Biochemist: The target is the PH domain of probable Rho-type GTPase-activating protein 2 from Schizosaccharomyces pombe: HAQKEGVLLKYIENSGLVSRYFYLKDNILYFAENRNSPVLGTIHLKDAQVNRYNANLPIFSIIDPPHEFLTGENYQSAFVIQEKQTETRTGTATVHVLLARDVEDQKSWLRAILRQVP

The starting minibinder is: SKDDERAMKETYKLFRRARKLIKKVQRGEKVSLKEAKELLEEVLKAIEVMLKRVIAAGKSGKDPMLFKLLKIFYNAAKLYAKVLEEVIKALQ

In silico complex, binder last:
């Protein structure tokens, strides 16, 4: 049983901004192309850093933020998950910029995700 | 839809080309005025394509997140067009 699920927009450096179906189960956020599609990837929330989007976040001094997509009102619905770096998860593979439908949807996602971080 | 995904993929290729050109200008590297003008024309065409997709998605109302995504691409394309216009002015 997923603790939360729905569509978020995900930034992928070489593909731009894409729509993915996400579902949160325990401390792993899974994503797929559509609801019922095979899992494309995961975001591990244990020890992750989760923040509302801010271009001044320390990670963006190393990795370019997706400036062209984060303008106007969509800036307020964006958030960032930085996974704990390990031997298998490093660099941009551990940084996820996500956009929710709106500010209320973003708050709902953040509440659910932050409950899984400790 | 497949048409929306294709339009966005093609438009993103233009964004990458524009970013490369802009970085060359920022580094003081020589950039062709002709290349900048050709890229701007392609971006302007992409703006028209994206606007049509935005309008269609807005009228259907079936997929609000797709509508949001298309608007984001449309606005990004307009931003790149504005920046390319400034690059062209600087090259003239």
């Amino acid at each position: 049983h997923a603790q939360k699920e729905g569509v978020l927009l995900k930034y992928i450096e070489n593909s731009g901004l894409v729509s993915r179906y996400f579902y949160l189960k325990d401390n792993i956020l899974y994503f797929a192309e559509n609801r019922n599609s095979p899992v494309l990837g995961t975001i591990h929330l244990k020890d992750a850093q989760v923040n509302r989007y801010n271009a001044n976040l320390p990670i963006f001094s190393i990795i370019d933020p997706p400036h062209e997509f984060l303008t106007g009102e969509n800036y307020q619905s964006a958030f960032v998950i930085q996974e704990k770096q390990t031997e298998t998860r490093t660099g941009t593979a551990t940084v996820h910029v996500l956009l929710a439908r709106d500010v209320e949807d973003q708050k709902s996602w953040l509440r659910a995700i932050l409950r899984q971080v400790p | 839809s497949k048409d929306d995904e294709r339009a966005m993929k093609e438009t993103y290729k233009l964004f990458r080309r524009a970013r490369k050109l802009i970085k060359k200008v920022q580094r003081g590297e020589k950039v062709s005025l002709k290349e900048a003008k050709e890229l701007l024309e392609e971006v302007l065409k992409a703006i028209e394509v994206m606007l049509k997709r935005v309008i269609a998605a807005g009228k259907s109302g079936k997929d609000p997140m797709l509508f949001k995504l298309l608007k984001i691409f449309y606005n990004a394309a307009k931003l790149y067009a504005k920046v390319l216009e400034e690059v062209i002015k600087a090259l003239q």

Structural biologist: All structures and effects here are model predictions, untested by experiment.

Biochemist: Which way does affinity move with the binder mutation M65R?

Structural biologist: Sharply downward, as predicted. M65, on helix 3, rests against target V7, L9 and R101, whereas the mutant has no reliable docking arrangement. A positive charge probably sits badly beside two hydrophobic residues and another arginine.

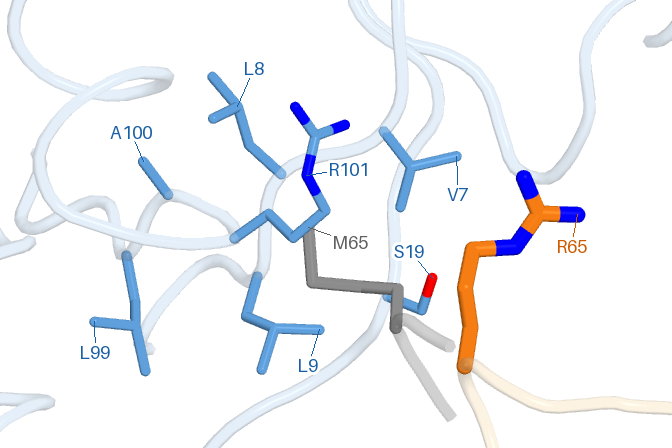
M65R near target V7, L9 and R101, with the old side chain gray, the new one orange and target residues blue. Dashes in these pictures mark polar contacts in a single prediction; only those that persist from model to model count as bonds in the text.

Biochemist: How would you describe the impact of R16N?

Structural biologist: Negligible, in the model. R16, on helix 1, hydrogen-bonds to target N14, and asparagine makes no lasting contact. That bond seems dispensable here, but the starting design remains the running best.

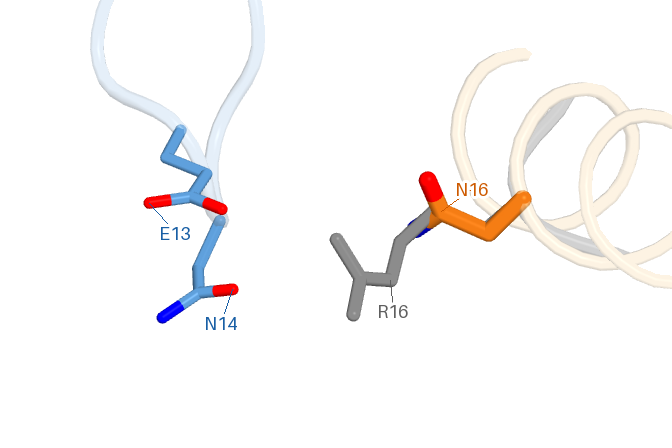
R16N beside target E13 and N14.

Biochemist: Evaluate V25A with K34E.

Structural biologist: Predicted affinity increases, and both are carried forward. These positions, on helices 1 and 2, have no steady target contact before or after, so the contacts don't explain the gain.

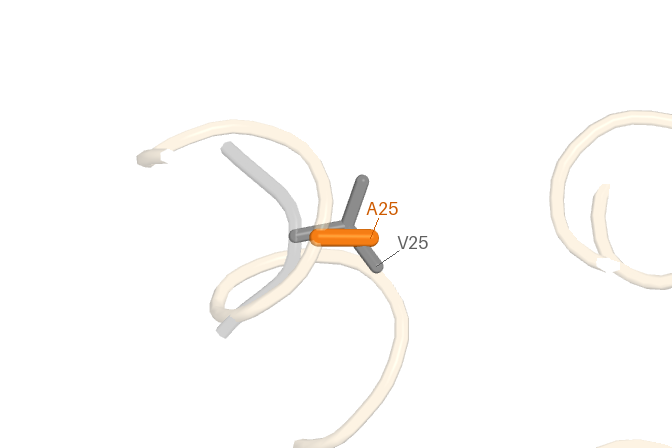
V25A, with no target residue near enough to draw.

Biochemist: If we swap in R16F and R19Q, does the binder hold on differently?

Structural biologist: Yes, its predicted hold is far weaker, with no dependable placement. In the running best, R16 bonds to target N14, and R19, also on helix 1, forms salt bridges with target D64 and E68. Neutral glutamine cannot supply that charge pairing, though phenylalanine may hurt too.

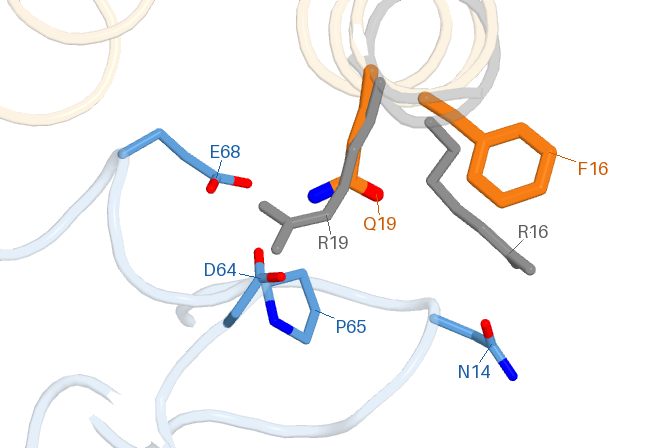
R16F and R19Q near target N14, D64 and E68.

Biochemist: Would R16H with R19S hold more firmly?

Structural biologist: No, much less firmly, the model says. Neither replacement keeps its target contacts. Since R16N was tolerated, I suspect the lost R19 salt bridges, but neither double mutant isolates them.

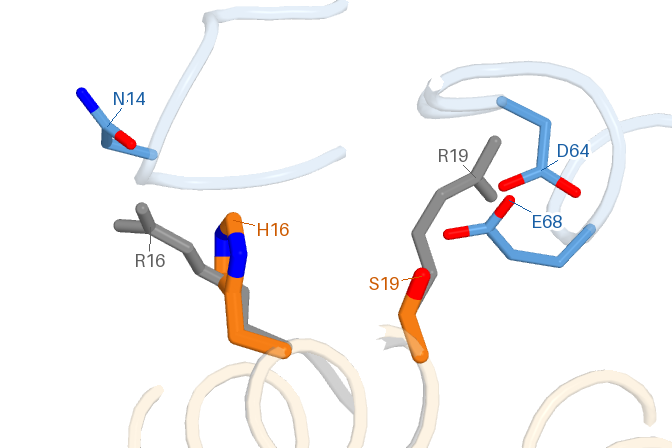
R16H and R19S near target N14, D64 and E68.

Biochemist: Does F73Y make this a weaker binder?

Structural biologist: Stronger, by prediction, and it joins the running best. On helix 3, phenylalanine lies against target F69. Tyrosine keeps that contact, touches target L17 and hydrogen-bonds to its backbone. The added hydroxyl plausibly anchors the ring without sacrificing packing.

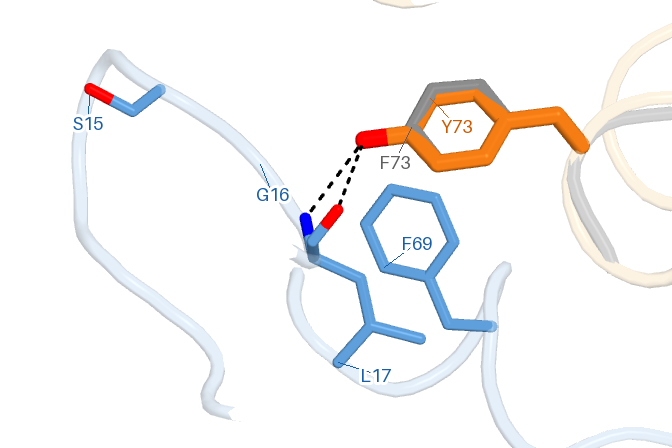
F73Y beside target L17 and F69.

Biochemist: Where does affinity go with L69W and Y73R?

Structural biologist: Steeply down in the model, which finds no convincing complex. Binder L69, on helix 3, normally nestles against target L9, L17 and V18. Tryptophan may crowd that patch, while arginine replaces the Y73 ring with a charge beside hydrophobic residues. Either could be responsible.

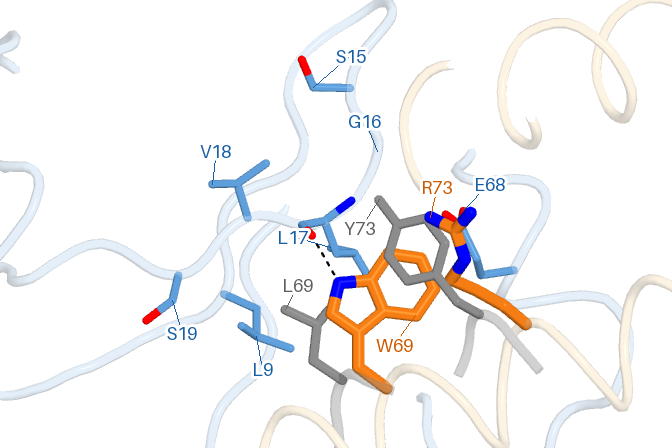
L69W and Y73R near target L9, L17 and V18.

Biochemist: What is the impact of K9R?

Structural biologist: Negligible, by prediction, so it isn't kept. This helix 1 position stays positive and has no steady target contact either way.

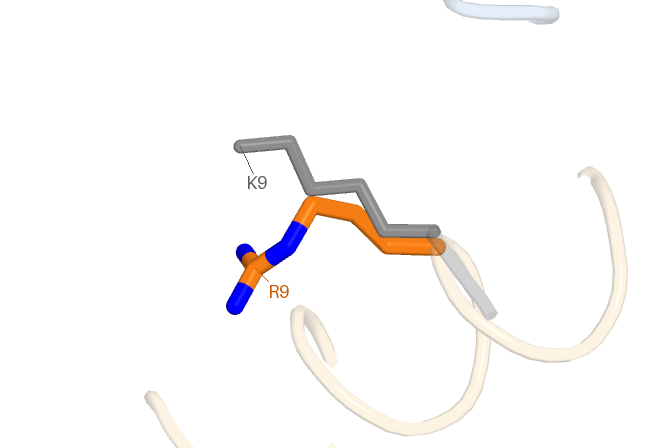
K9R, with no target residue within drawing range.

Biochemist: Assess Y12Q with R16K.

Structural biologist: Computed affinity decreases. Y12, on helix 1, hydrogen-bonds to target Y11 and lies across target N14, S15, G16 and F69. Glutamine keeps only the S15 and G16 contacts, and lysine merely grazes target N14 where arginine bonded. Losing the broad ring may matter, but the effects aren't separated.

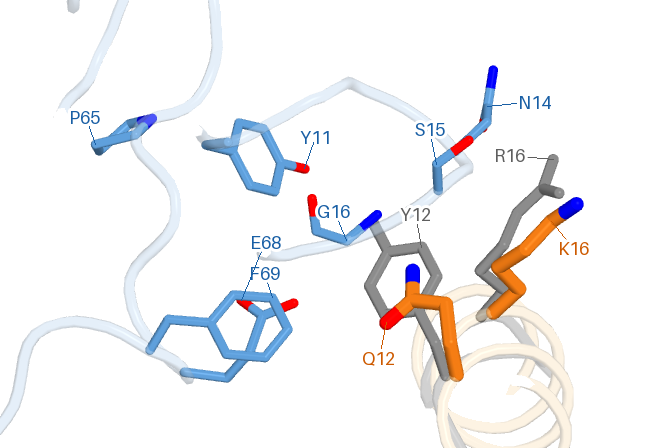
Y12Q and R16K near target Y11, N14, S15, G16 and F69.

Biochemist: With M65I, does the binder hold on any differently?

Structural biologist: Not really; the prediction is about the same, and methionine stays. Isoleucine touches target V7 but not L9 or R101. Small gains elsewhere may compensate, including a hydrogen bond from binder K68 to the target R101 backbone. Compared with arginine, this suggests that staying hydrophobic matters more than exact shape.

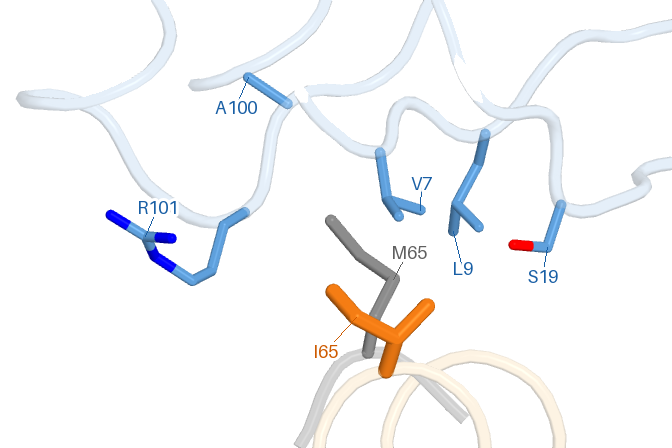
M65I near target V7, L9 and R101.

Biochemist: Would F15Y with M65E give a firmer hold?

Structural biologist: No, a far looser one is predicted. On helix 1, tyrosine keeps phenylalanine's contact with target F69, adds target P66 and hydrogen-bonds to target E68. But glutamate touches only target V7, and binder K68 and L69 lose target L9 and V18, respectively. Charge at binder position 65 is again suspect, although F15Y isn't tried alone.

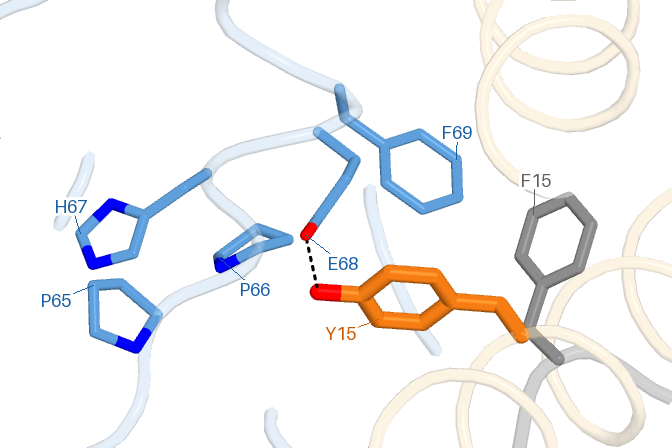
F15Y near target P66, E68 and F69.

Biochemist: Do Y73V and L79A weaken binding?

Structural biologist: Yes, in the model. Valine loses tyrosine's packing and its bond to the target L17 backbone. Alanine, also on helix 3, loses leucine's contacts with target I62 and E68. Both are probably too short to reach.

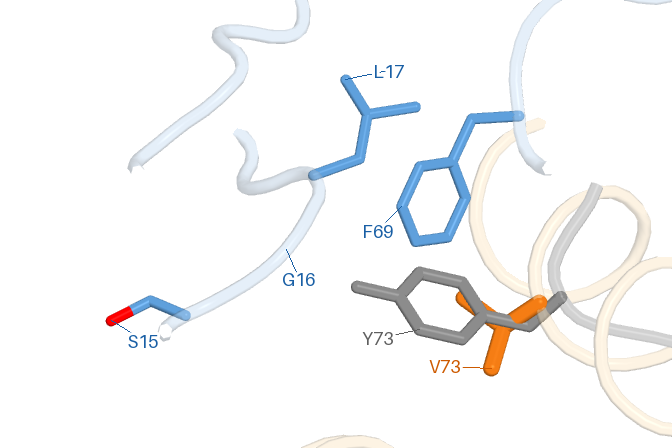
Y73V near target L17 and F69.

Biochemist: Which way does affinity move with K23T?

Structural biologist: Its predicted value stays about level, and lysine is retained. K23, on helix 1, touches target I63 and forms a salt bridge with target D64. Threonine does neither, so that bridge looks optional.

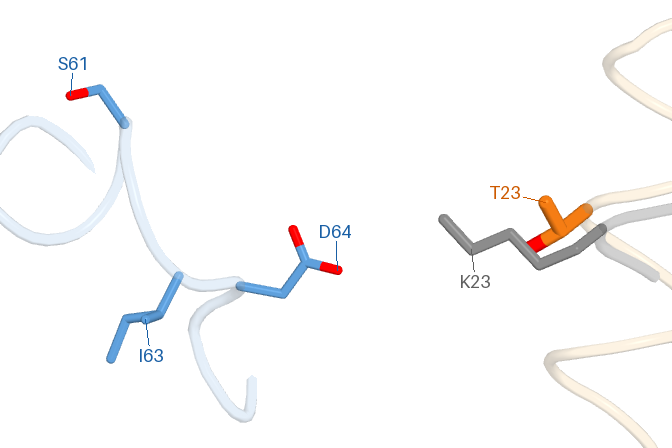
K23T near target I63 and D64.

Biochemist: How would you describe the effect of A76W?

Structural biologist: Negative, by prediction. Alanine, on helix 3, sits against target E68. Tryptophan adds contact with target H67 and a hydrogen bond to the target E68 backbone, but binder Y73 loses its packing against target L17, and binder R16 against target N14. The bulk may disturb the surrounding fit.

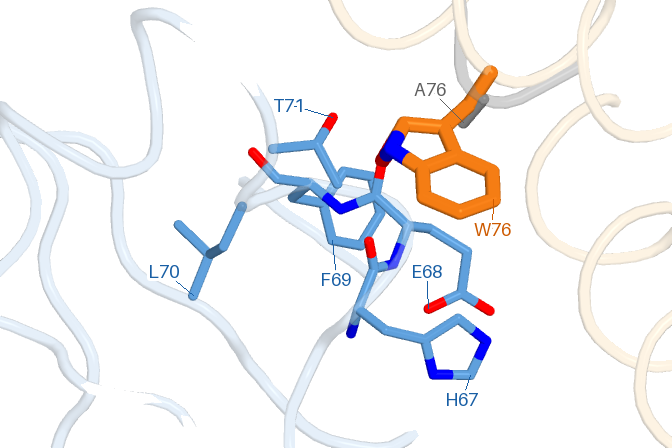
A76W near target H67, E68 and F69.

Biochemist: Evaluate R16G with Y73F.

Structural biologist: Modelled affinity falls sharply. Glycine loses target N14, while phenylalanine keeps target F69 but gives up target L17 and its backbone bond. Binder F15 and K23 lose contacts too. This undoes an earlier gain, and glycine may also loosen helix 1.

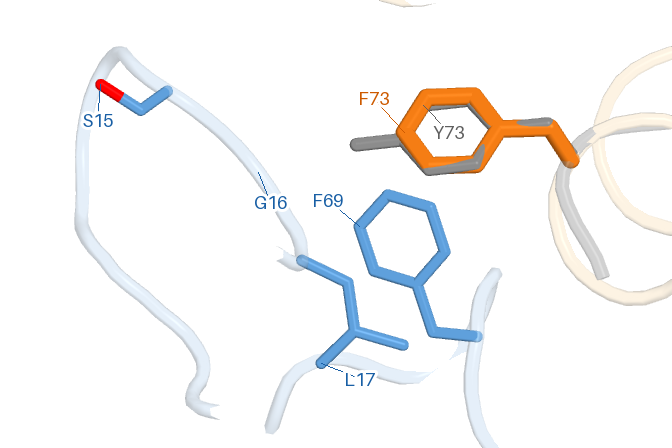
Y73F near target L17 and F69.

Biochemist: If we swap in Y12H and L69T, does the hold change?

Structural biologist: Yes, it is predicted to be much weaker. Histidine preserves tyrosine's packing, with a hydrogen bond to the target E13 backbone instead of target Y11. Threonine only brushes target L9 and L17 and loses target V18. A small polar residue probably covers that hydrophobic patch poorly, though histidine may contribute.

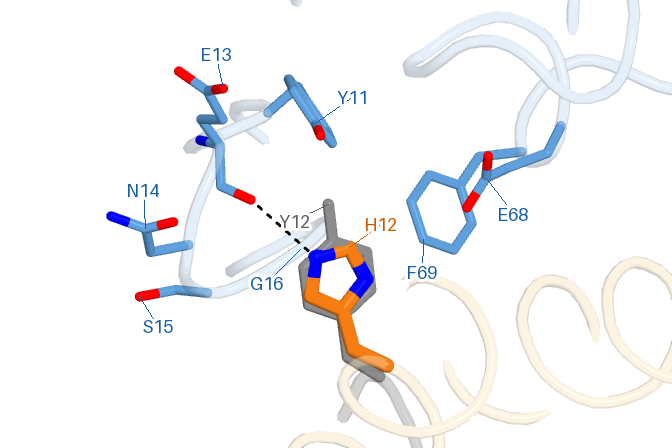
Y12H near target Y11, E13, N14 and F69.

Biochemist: Would Y12H with L79H hold more firmly?

Structural biologist: No, less firmly, by prediction. This time H12 touches only target S15 and G16, bonding to the latter's backbone, while H79 loses target I62 and E68. The drop is smaller than with L69T, which hints that binder L69 matters especially.

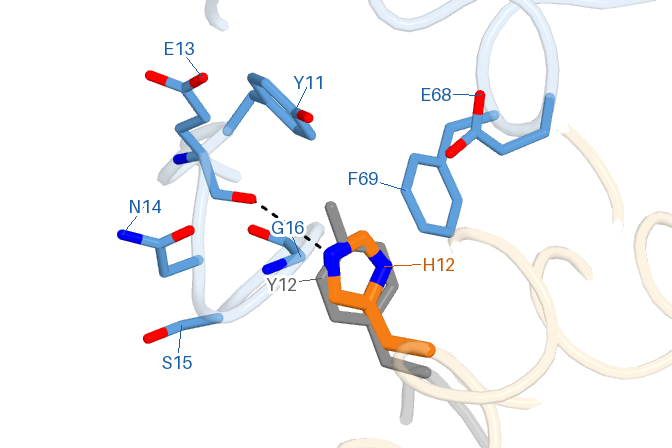
Y12H near target S15, G16 and F69.

Biochemist: Do V54A and N75G make it a weaker binder?

Structural biologist: The model makes it stronger, so both enter the running best. Neither position, on helices 2 and 3, steadily touches the target before or after. Binder A76 gains contact with target F69, but that also happened in mutants that didn't improve, so the cause is unclear.

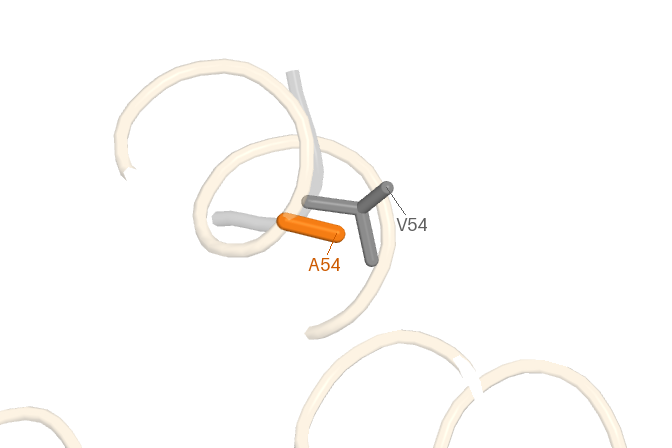
V54A, with no target residue close enough to show.

Biochemist: Where does affinity go with Y73V alone?

Structural biologist: Downward, as computed, so tyrosine stays. Valine again loses target L17 and F69. Binder Y12 picks up target L17 but loses target Y11 and N14, and binder R16 loses its hydrogen bond. Removing the ring evidently costs something even without L79A.

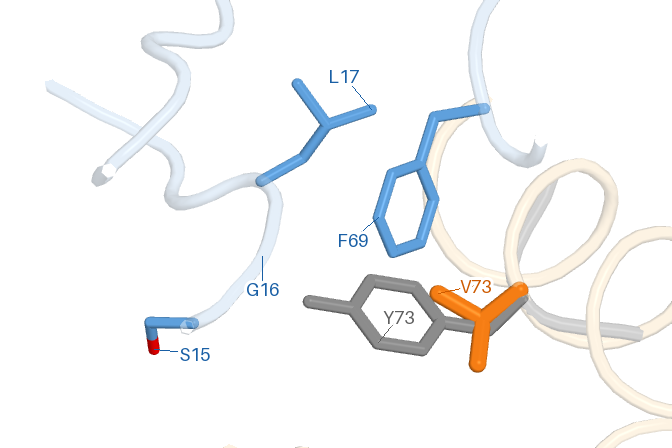
Y73V beside target G16, L17 and F69.

Biochemist: Which design is best overall?

Structural biologist: The one carrying V25A, K34E, V54A, F73Y and N75G. It is predicted to bind far better than the start, with a confidently modelled interface: SKDDERAMKETYKLFRRARKLIKKAQRGEKVSLEEAKELLEEVLKAIEVMLKRAIAAGKSGKDPMLFKLLKIYYGAAKLYAKVLEEVIKALQ

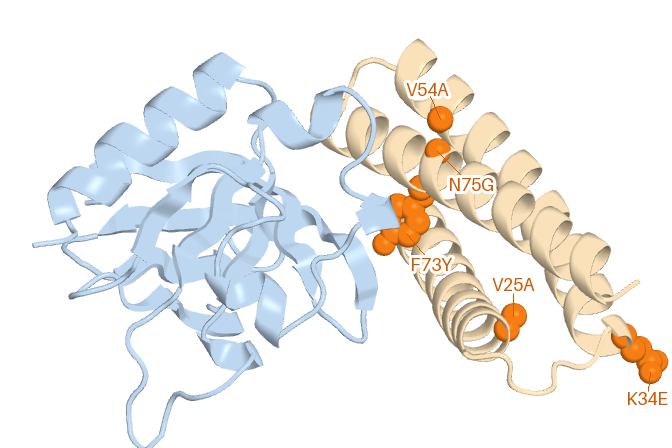
The final complex, with the target pale blue, the binder pale orange and side chains differing from the start as orange spheres.

Biochemist: What does this target want from a binder?

Structural biologist: The predictions favor a hydrophobic face on helix 3, with methionine or isoleucine at binder position 65 against target V7, and leucine at 69 against target L9, L17 and V18. Tyrosine at binder 73 has the clearest support, packing against target L17 and F69 while bonding to the L17 backbone. A small residue suits binder 76. Binder I72 and Y80 also pack at the interface but were never varied.

On helix 1, they favor keeping Y12 across target N14 to G16, F15 against target F69, and a positive R19 facing target D64 and E68, though that evidence comes only from double mutants. Binder R16 and K23 each tolerate a neutral polar replacement.

They argue against charge at binder 65, bulk at 76, losing the ring at 73 and, less certainly, oversized or polar residues at 69. Extra contacts alone don't ensure a predicted gain, and mutations away from the interface can bring one.